# Mutating an antibody Fv against an archaeal TrmB regulator

The target is the transcriptional regulator TrmB from Archaeoglobales, possibly just one domain of it: MEREIEELFEGEPSFQHILRCVLKLTPSEIEVYLSLHRHPNLGVDELAEIMGKDRSGVYRSLQSLMEKGLVKREYRILKHGGYKYLYIPIPIEELKEKLRSELENWFKKLNEIVEKFSIEESGKVS

The starting Fv, numbered sequentially along each chain: VH: EVQLVQSGAEVKKPGASVKVSCKASGYTVTDYIMYWVRQAPGQGLEWIGEIFALFGVTNFNEKFKSRATLTVDTSTSTAYLELSSLRSEDTAVYYCARSFPDGYWGQGTLVTVSS VL: DIQMTQSPSSLSASVGDRVTITCKASQNIVESLAWFQQKPGKAPKGLIRSADILQSGVPSRFSGSGSGTDFTLTISSLQPEDFATYYCQQKQHNPTTFGQGTKVEIK

Folding the sequences together gives this model.
């Protein structure tokens, strides 16, 4: 955490560094998100093949991304019957809004801590 | 309105380089994959490569990887394809296009390579 | 590289005809196939993505089907503005590759 934050402010921070620090995304989750921008509407097997990665690792990353609201899942009815899950990334515009919201929450919490120490003698709430 | 406007036609000699520009408007150019294809006269389409500038990622058709460079200038919202060591078979119309969710294409840039 | 083979290379049709164009991949590409329309002197225009998903603003007379290696673009009732060259593109494997095109001409 501290090392990642320091790296963010050393030189020119990458967007991937921001995603790791602010949204707690792993490198694998970022890679899956990127791959879905190249190949939207793929299932886990097809996505794992394109990425050259094992299915279970990709599936865990997809589940985490969905829990964080960065990937949506749809199903498709197959010709012979049955269903297949397809994955679609949220647009970058929406990702940036989630980042802004999380940063605002961080600053709000930090300011509350600072105000607690700064205003206690004046009788104001911390 | 999303628009991709490319630079004008160019005539080059073999061995030279060309740099084709693609100015994007109506969206943030770094936030979508920009890809490049070309079409030789009377021929089909050929993918050159792509850039996802926000993440600093490029991918190339191996055929072009040693000669092609893709960049984005965020201050001017302009993507660039530079192709070096030109040969007569590089004569083609070069297109920029924005990838999914919506496919928008530039109008094309004719590059003619002749001695 | 994945070869994409379209059939026919050209066809002549009248307004109102049902037109069917096929695209065959040299390897399994699942549903990672797009269809494009190109008129002379113009950039290609996307019609269908993921084999059967119609792009926004594309008329409902266009439809796509297929999975694996065999894919079909269908125009249910050909209109005057549909005379063009049509391309398929596979997006499963790098490099992404296009079919050689199918020219649809007025009879």
């Amino acid at each position: 955490m501290e090392r990642e934050i320091e790296e963010l402010f050393e030189g020119e921070p990458s967007f991937q560094h921001i995603l790791r620090c602010v949204l707690k995304l792993t490198p694998s989750e970022i890679e899956v998100y990127l791959s879905l921008h190249r190949h939207p509407n793929l299932g886990v097997d097809e996505l794992a093949e394109i990425m050259g990665k094992d299915r279970s690792g990709v599936y865990r990353s997809l589940q985490s991304l969905m829990e964080k609201g960065l990937v949506k899942r749809e199903y498709r009815i197959l010709k012979h019957g049955g269903y297949k899950y397809l994955y679609i990334p949220i647009p970058i515009e929406e990702l940036k809004e989630k980042l802004r919201s999380e940063l605002e929450n961080w600053f709000k919490k930090l300011n509350e801590i600072v105000e607690k120490f700064s205003i206690e003698e004046s009788g104001k709430v911390s | 309105e999303v628009q991709l406007v490319q630079s004008g036609a160019e005539v080059k000699k073999p061995g030279a380089s060309v740099k084709v520009s693609c100015k994007a408007s109506g969206y943030t150019v770094t936030d979508y994959i920009m890809y490049w294809v070309r079409q030789a006269p009377g021929q089909g389409l050929e993918w050159i490569g792509e850039i996802f500038a926000l993440f600093g990622v490029t991918n190339f058709n191996e055929k072009f990887k040693s000669r092609a460079t893709l960049t984005v200038d965020t201050s001017t919202s302009t993507a660039y394809l530079e192709l070096s060591s030109l040969r007569s078979e590089d004569t083609a119309v070069y297109y920029c296009a924005r990838s999914f969710p919506d496919g928008y294409w530039g109008q094309g840039t004719l590059v003619t390579v002749s001695s | 590289d994945i070869q994409m083979t379209q059939s026919p290379s050209s066809l002549s049709a009248s307004v109102g005809d049902r037109v069917t164009i096929t695209c065959k991949a040299s390897q399994n590409i699942v549903e990672s196939l797009a269809w494009f329309q190109q008129k002379p002197g113009k950039a290609p225009k996307g019609l269908i993505r993921s084999a059967d998903i119609l792009q926004s603003g594309v008329p409902s007379r266009f439809s796509g089907s297929g999975s694996g290696t065999d894919f079909t673009l269908t125009i249910s009732s050909l209109q005057p503005e549909d005379f063009a060259t049509y391309y398929c593109q596979q997006k499963q494997h790098n490099p992404t590759t296009f079919g050689q095109g199918t020219k649809v001409e007025i009879k």

All structures and binding effects here are computed rather than measured, and they could be wrong.

Round 1. Heavy F55I probably impairs binding severely, according to the prediction. In the template, meaning the best design so far, this CDR-H2 phenylalanine rests against the target's Phe15, Gln16, Leu19, Tyr33, Leu34 and Ile92, a largely hydrophobic patch formed by helices. With isoleucine, no reliable bound structure emerges. A shorter, branched side chain may be unable to cover what the flat ring covers.

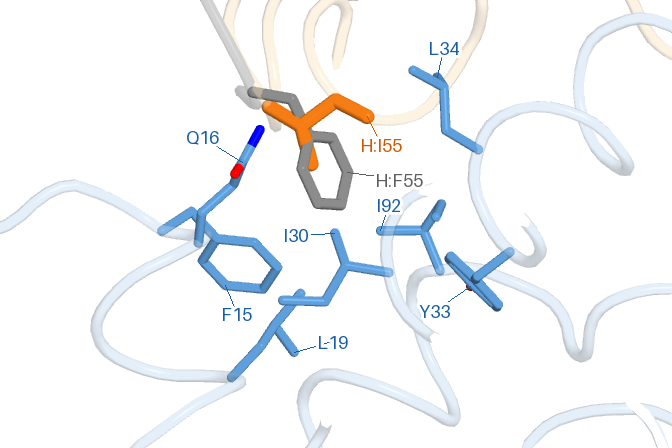
Heavy F55I near target Phe15, Leu19, Tyr33 and Leu34, with the old side chain gray, the new one orange and target residues blue. Only one of the repeated predictions is pictured each time, with dashes for its possible hydrogen bonds; a bond that most other predictions lack is treated as absent in the text.

Round 2. On this prediction, heavy F55W would make binding much weaker. Again the complex cannot be modelled with confidence, so there are no new contacts to inspect. Tryptophan is aromatic too, but its double ring may be too large for the space around target Phe15 and Leu34.

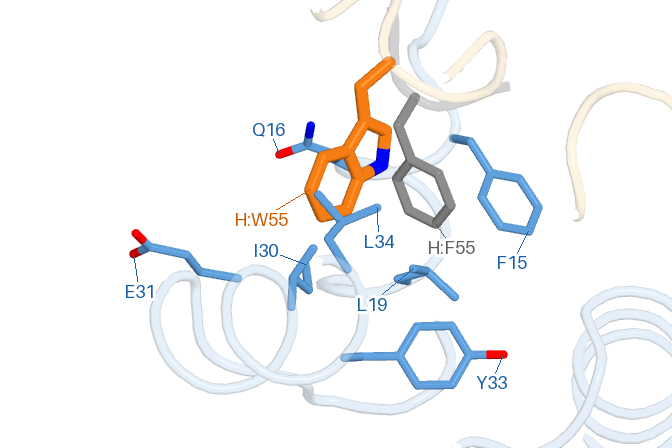
Heavy F55W, laid onto the template's pose, with target Phe15, Gln16, Leu19, Tyr33 and Leu34.

Round 3. If you make heavy F55Y and light D52E together, predicted binding drops sharply. The first adds a hydroxyl to the ring in the hydrophobic patch. The second lengthens a CDR-L2 side chain that forms a salt bridge with target Arg76. Burying a hydroxyl can be costly, and so can shifting a charge pair, but with two mutations and no dependable pose we cannot assign the blame.

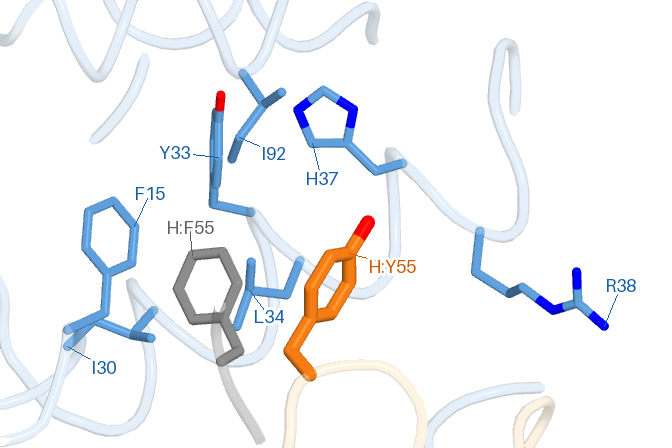
Heavy F55Y with target Phe15, Ile30, Tyr33, Leu34 and Ile92.

Round 4. Heavy S99Y probably improves binding, going by the model. The small CDR-H3 serine only grazes target His37. Tyrosine lies against target Arg38 and hydrogen-bonds to it, including to its backbone. Light Asn94 also gains a hydrogen bond to Arg38, while light Arg49 loses one to target Asn41. Tyrosine plausibly suits arginine because it offers both a flat face and a polar tip. S99Y joins the template.

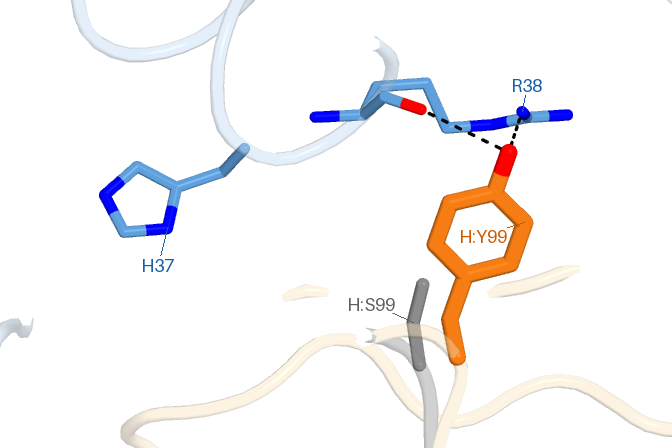
Heavy S99Y beside target His37 and Arg38.

Round 5. On this prediction, light I53F would leave binding about the same. In the current template this CDR-L2 isoleucine has no consistent contact, whereas phenylalanine reaches target Asn41. Light Ser50 gains a hydrogen bond to the backbone of target Pro40. However, light Glu31 trades a salt bridge with target Arg76 for a spot near the like-charged Glu46, and light Lys91 and Asn94 lose hydrogen bonds. The changes seem to cancel, and the mutation is not kept.

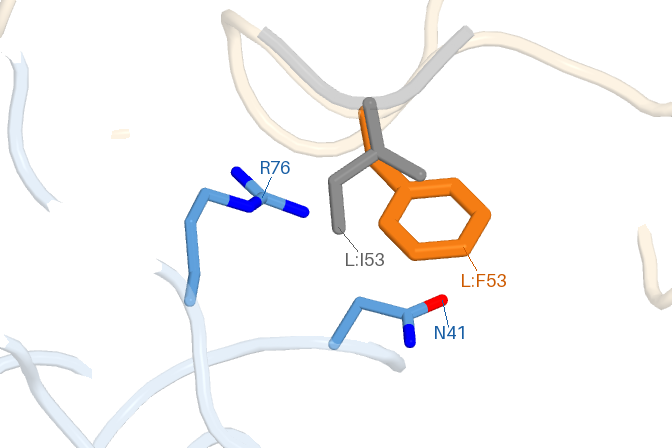
Light I53F with target Asn41 and Arg76, the old binder laid onto the new pose.

Round 6. If you make heavy Y99P, binding is expected to go down. Tyrosine's packing and hydrogen bonds with target Arg38 disappear, and proline makes no lasting contact. Heavy Phe100 moves against Arg38 and the backbone of heavy Phe55 bonds to target Gln16, apparently without making up the loss. Tyr99 stays.

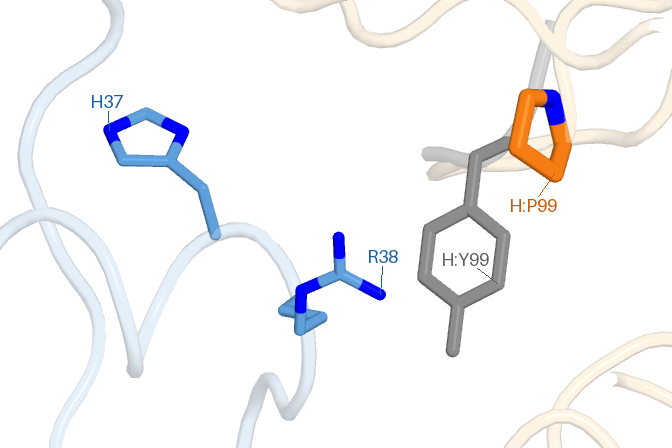
Heavy Y99P beside target His37 and Arg38.

Round 7. Light K91A probably strengthens binding in the model. The CDR-L3 lysine has a backbone hydrogen bond with target His39, while alanine only brushes Arg38 and His39. Elsewhere, heavy Tyr32 settles against target His37 and Ile92 and bonds to the Ile92 backbone. Heavy Phe52 and Phe55 let go of Ile92, and heavy Tyr99 loses its bond to the Arg38 backbone. Removing a long, positive side chain near Arg38 may let the Fv seat better, though the local contacts don't explain the gain. K91A is carried forward.

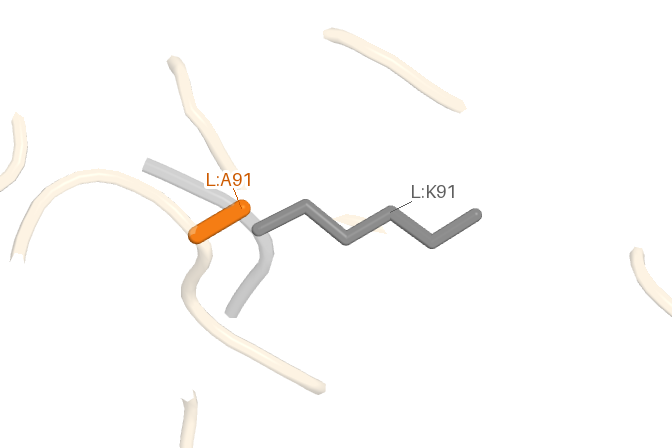
Light K91A, with no target residue close enough to be drawn.

Round 8. On this prediction, light S50Y would make binding weaker. This CDR-L2 serine hydrogen-bonds to the backbone of target Pro40 and, through its own backbone, to Arg76. Tyrosine replaces those bonds with packing on target Leu42, Arg76 and Leu86. Heavy Tyr32 also loses its hold on His37 and Ile92, as heavy Phe52 and Phe55 return to Ile92. The added bulk may shift the whole Fv, and the template keeps serine.

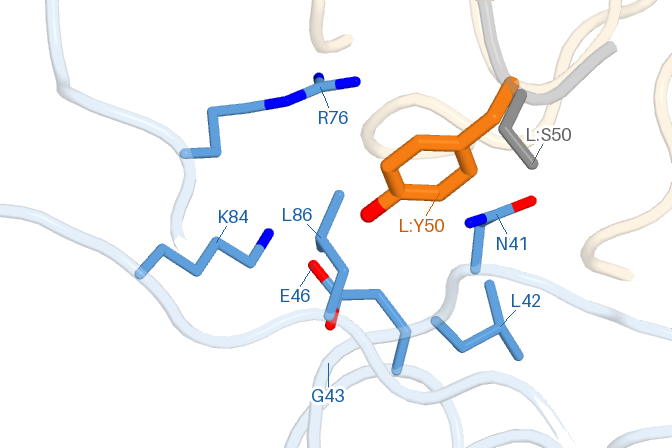
Light S50Y among target Asn41, Leu42, Arg76 and Leu86.

Round 9. If you make heavy L54V and F55L, computed binding falls steeply. Valine keeps leucine's contacts with target Phe15 and Ile92. Leu55 still touches Phe15 and Leu34 and adds a backbone hydrogen bond to Gln16, but no longer reaches Leu19 or Tyr33. Heavy Tyr32 again leaves His37 and Ile92. Shrinking two neighbours likely leaves the hydrophobic patch underfilled, though this round cannot separate their effects.

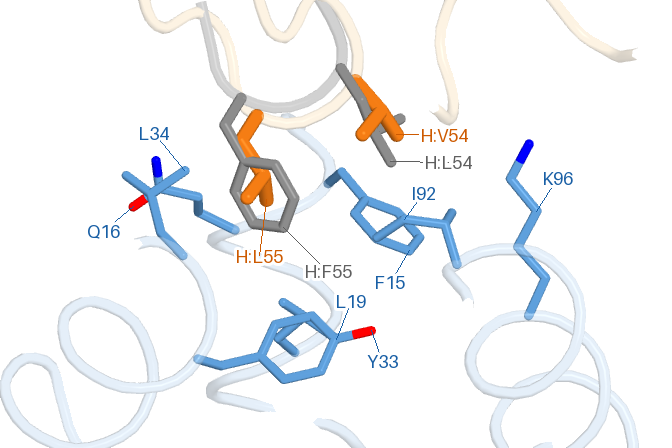
Heavy L54V and F55L with target Phe15, Gln16, Leu19, Tyr33, Leu34 and Ile92.

Round 10. Light N28L with light I53F probably improves binding, the prediction says. Position 28, in CDR-L1, has no regular contact before or after, and position 53 now touches target Asn41 with either side chain. The gains are elsewhere: light Val30 reaches target Glu49 and Ile50, and light Ser32 hydrogen-bonds to His39. I53F alone was neutral on an earlier template and N28L is untested alone, so the credit belongs to the pair. Both enter the template.

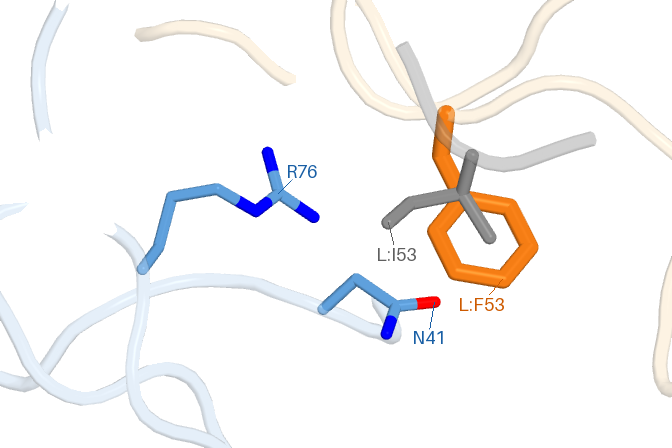
Light I53F beside target Asn41 and Arg76.

Round 11. On this prediction, heavy E50Y with light A91Y would make binding far weaker. In CDR-H2, heavy Tyr50 still lies against target Arg38 but gives up glutamate's salt bridge. Light Tyr91 comes in closer than alanine, packing on His39 and making a backbone hydrogen bond with Arg38. Heavy Tyr32 loses target His37, and heavy Leu54 loses Lys96. The missing charge partner, crowding from two new rings, or both could be responsible.

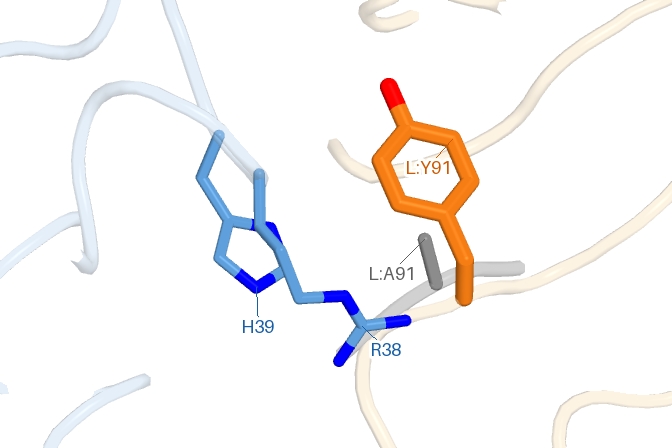
Light A91Y beside target Arg38 and His39.

Round 12. If you make heavy F55L alone, predicted binding goes down. Leucine keeps target Phe15, Gln16, Tyr33 and Leu34 and adds a backbone hydrogen bond to Gln16, but it misses Leu19. Heavy Val57 picks up Leu34, while heavy Leu54 loses Lys96. Hydrophobicity without the ring's reach appears insufficient. The drop is milder than in round 9, hinting that L54V added to that loss, although the templates differ.

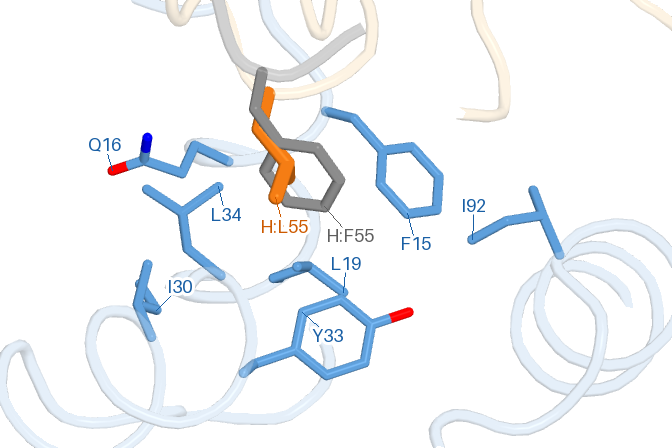
Heavy F55L with target Phe15, Gln16, Leu19, Tyr33 and Leu34.

Round 13. Light S50R probably damages binding badly, as modelled. Serine bonds to the target's Pro40 backbone and touches Asn41. Arginine hydrogen-bonds to Asn41 instead and puts a positive charge near target Arg76, while heavy Tyr32 comes away from His37 and Ile92. Both large replacements here lose the Pro40 bond, suggesting that a small polar residue fits best. Charge repulsion may explain why arginine fares worse than tyrosine.

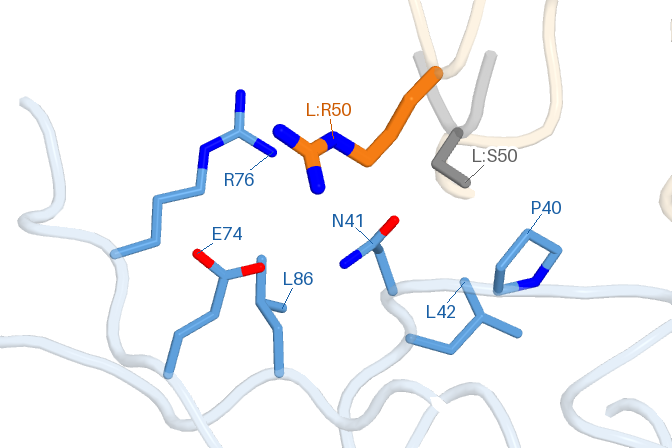
Light S50R among target Pro40, Asn41, Leu42 and Arg76.

Round 14. On this prediction, heavy F52H would weaken binding greatly. The CDR-H2 phenylalanine sits against target Leu34 and His37, and with histidine the model finds no convincing complex. A smaller, more polar ring is probably a poor partner for Leu34.

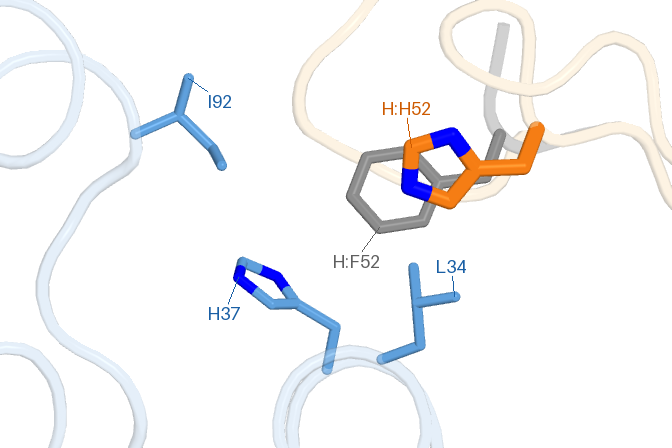
Heavy F52H, laid onto the template's pose, with target Leu34, His37 and Ile92.

Round 15. If you make heavy F100I and light V30F, binding is expected to decline. In CDR-H3, Phe100 spans target Pro40, Ile88 and Pro89, while isoleucine retains only Pro40. Light Phe30 keeps valine's contacts with target Glu46 and Glu49 but loses Ile50. Heavy Tyr32 once more loses His37 and Ile92. Both mutations give up hydrophobic contact, so either could contribute, and neither is kept.

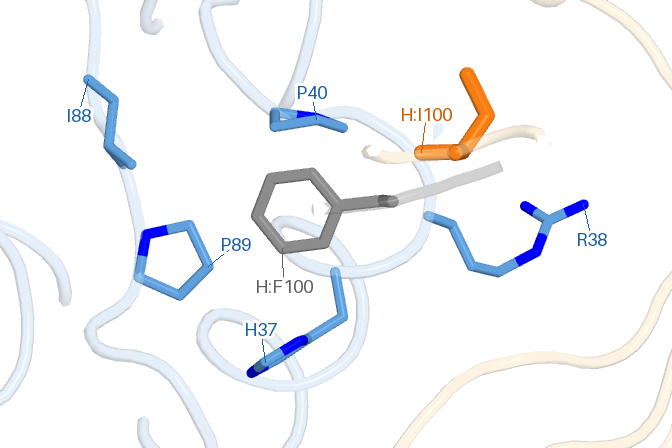
Heavy F100I with target Pro40, Ile88 and Pro89.

The best design overall comes from round 10 and carries heavy S99Y plus light N28L, I53F and K91A. It has a confidently modelled interface and is predicted to bind far better than the start.

Its sequence is: VH: EVQLVQSGAEVKKPGASVKVSCKASGYTVTDYIMYWVRQAPGQGLEWIGEIFALFGVTNFNEKFKSRATLTVDTSTSTAYLELSSLRSEDTAVYYCARYFPDGYWGQGTLVTVSS VL: DIQMTQSPSSLSASVGDRVTITCKASQLIVESLAWFQQKPGKAPKGLIRSADFLQSGVPSRFSGSGSGTDFTLTISSLQPEDFATYYCQQAQHNPTTFGQGTKVEIK

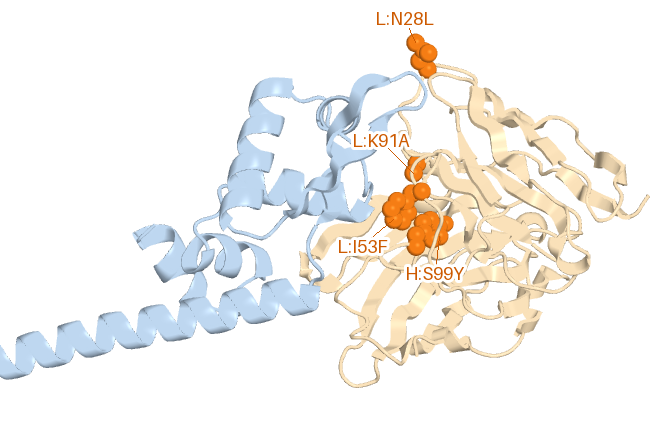
The final complex, with the target pale blue, the binder pale orange and the side chains that differ from the start as orange spheres.

So what does this target want? The predictions favor phenylalanines at heavy 52 and 55, with Leu54 alongside, over the target's helical patch around Phe15, Leu19, Tyr33 and Leu34. Position 55 looks especially particular, since isoleucine, leucine and tryptophan each fare worse.

Around target Arg38 and His39, they favor alanine at light 91 and tyrosine at heavy 99, although that tyrosine is not among the final model's steady contacts. Heavy Glu50 supplies a salt bridge to Arg38, and the target's Lys96 and Arg76 likewise meet acidic partners in heavy Asp31 and light Asp52.

At the target's Pro40 loop, the models prefer a small hydrogen-bonding serine at light 50. They also support keeping heavy Phe100, light Val30 and the light Leu28 and Phe53 pair, on evidence from double mutations. Heavy Tyr32 is worth watching, as its grip on target His37 and Ile92 slips in several designs predicted to be weaker. The predictions argue against bulk at light 50, positive charge beside target Arg76, and smaller or more polar replacements for the CDR-H2 rings.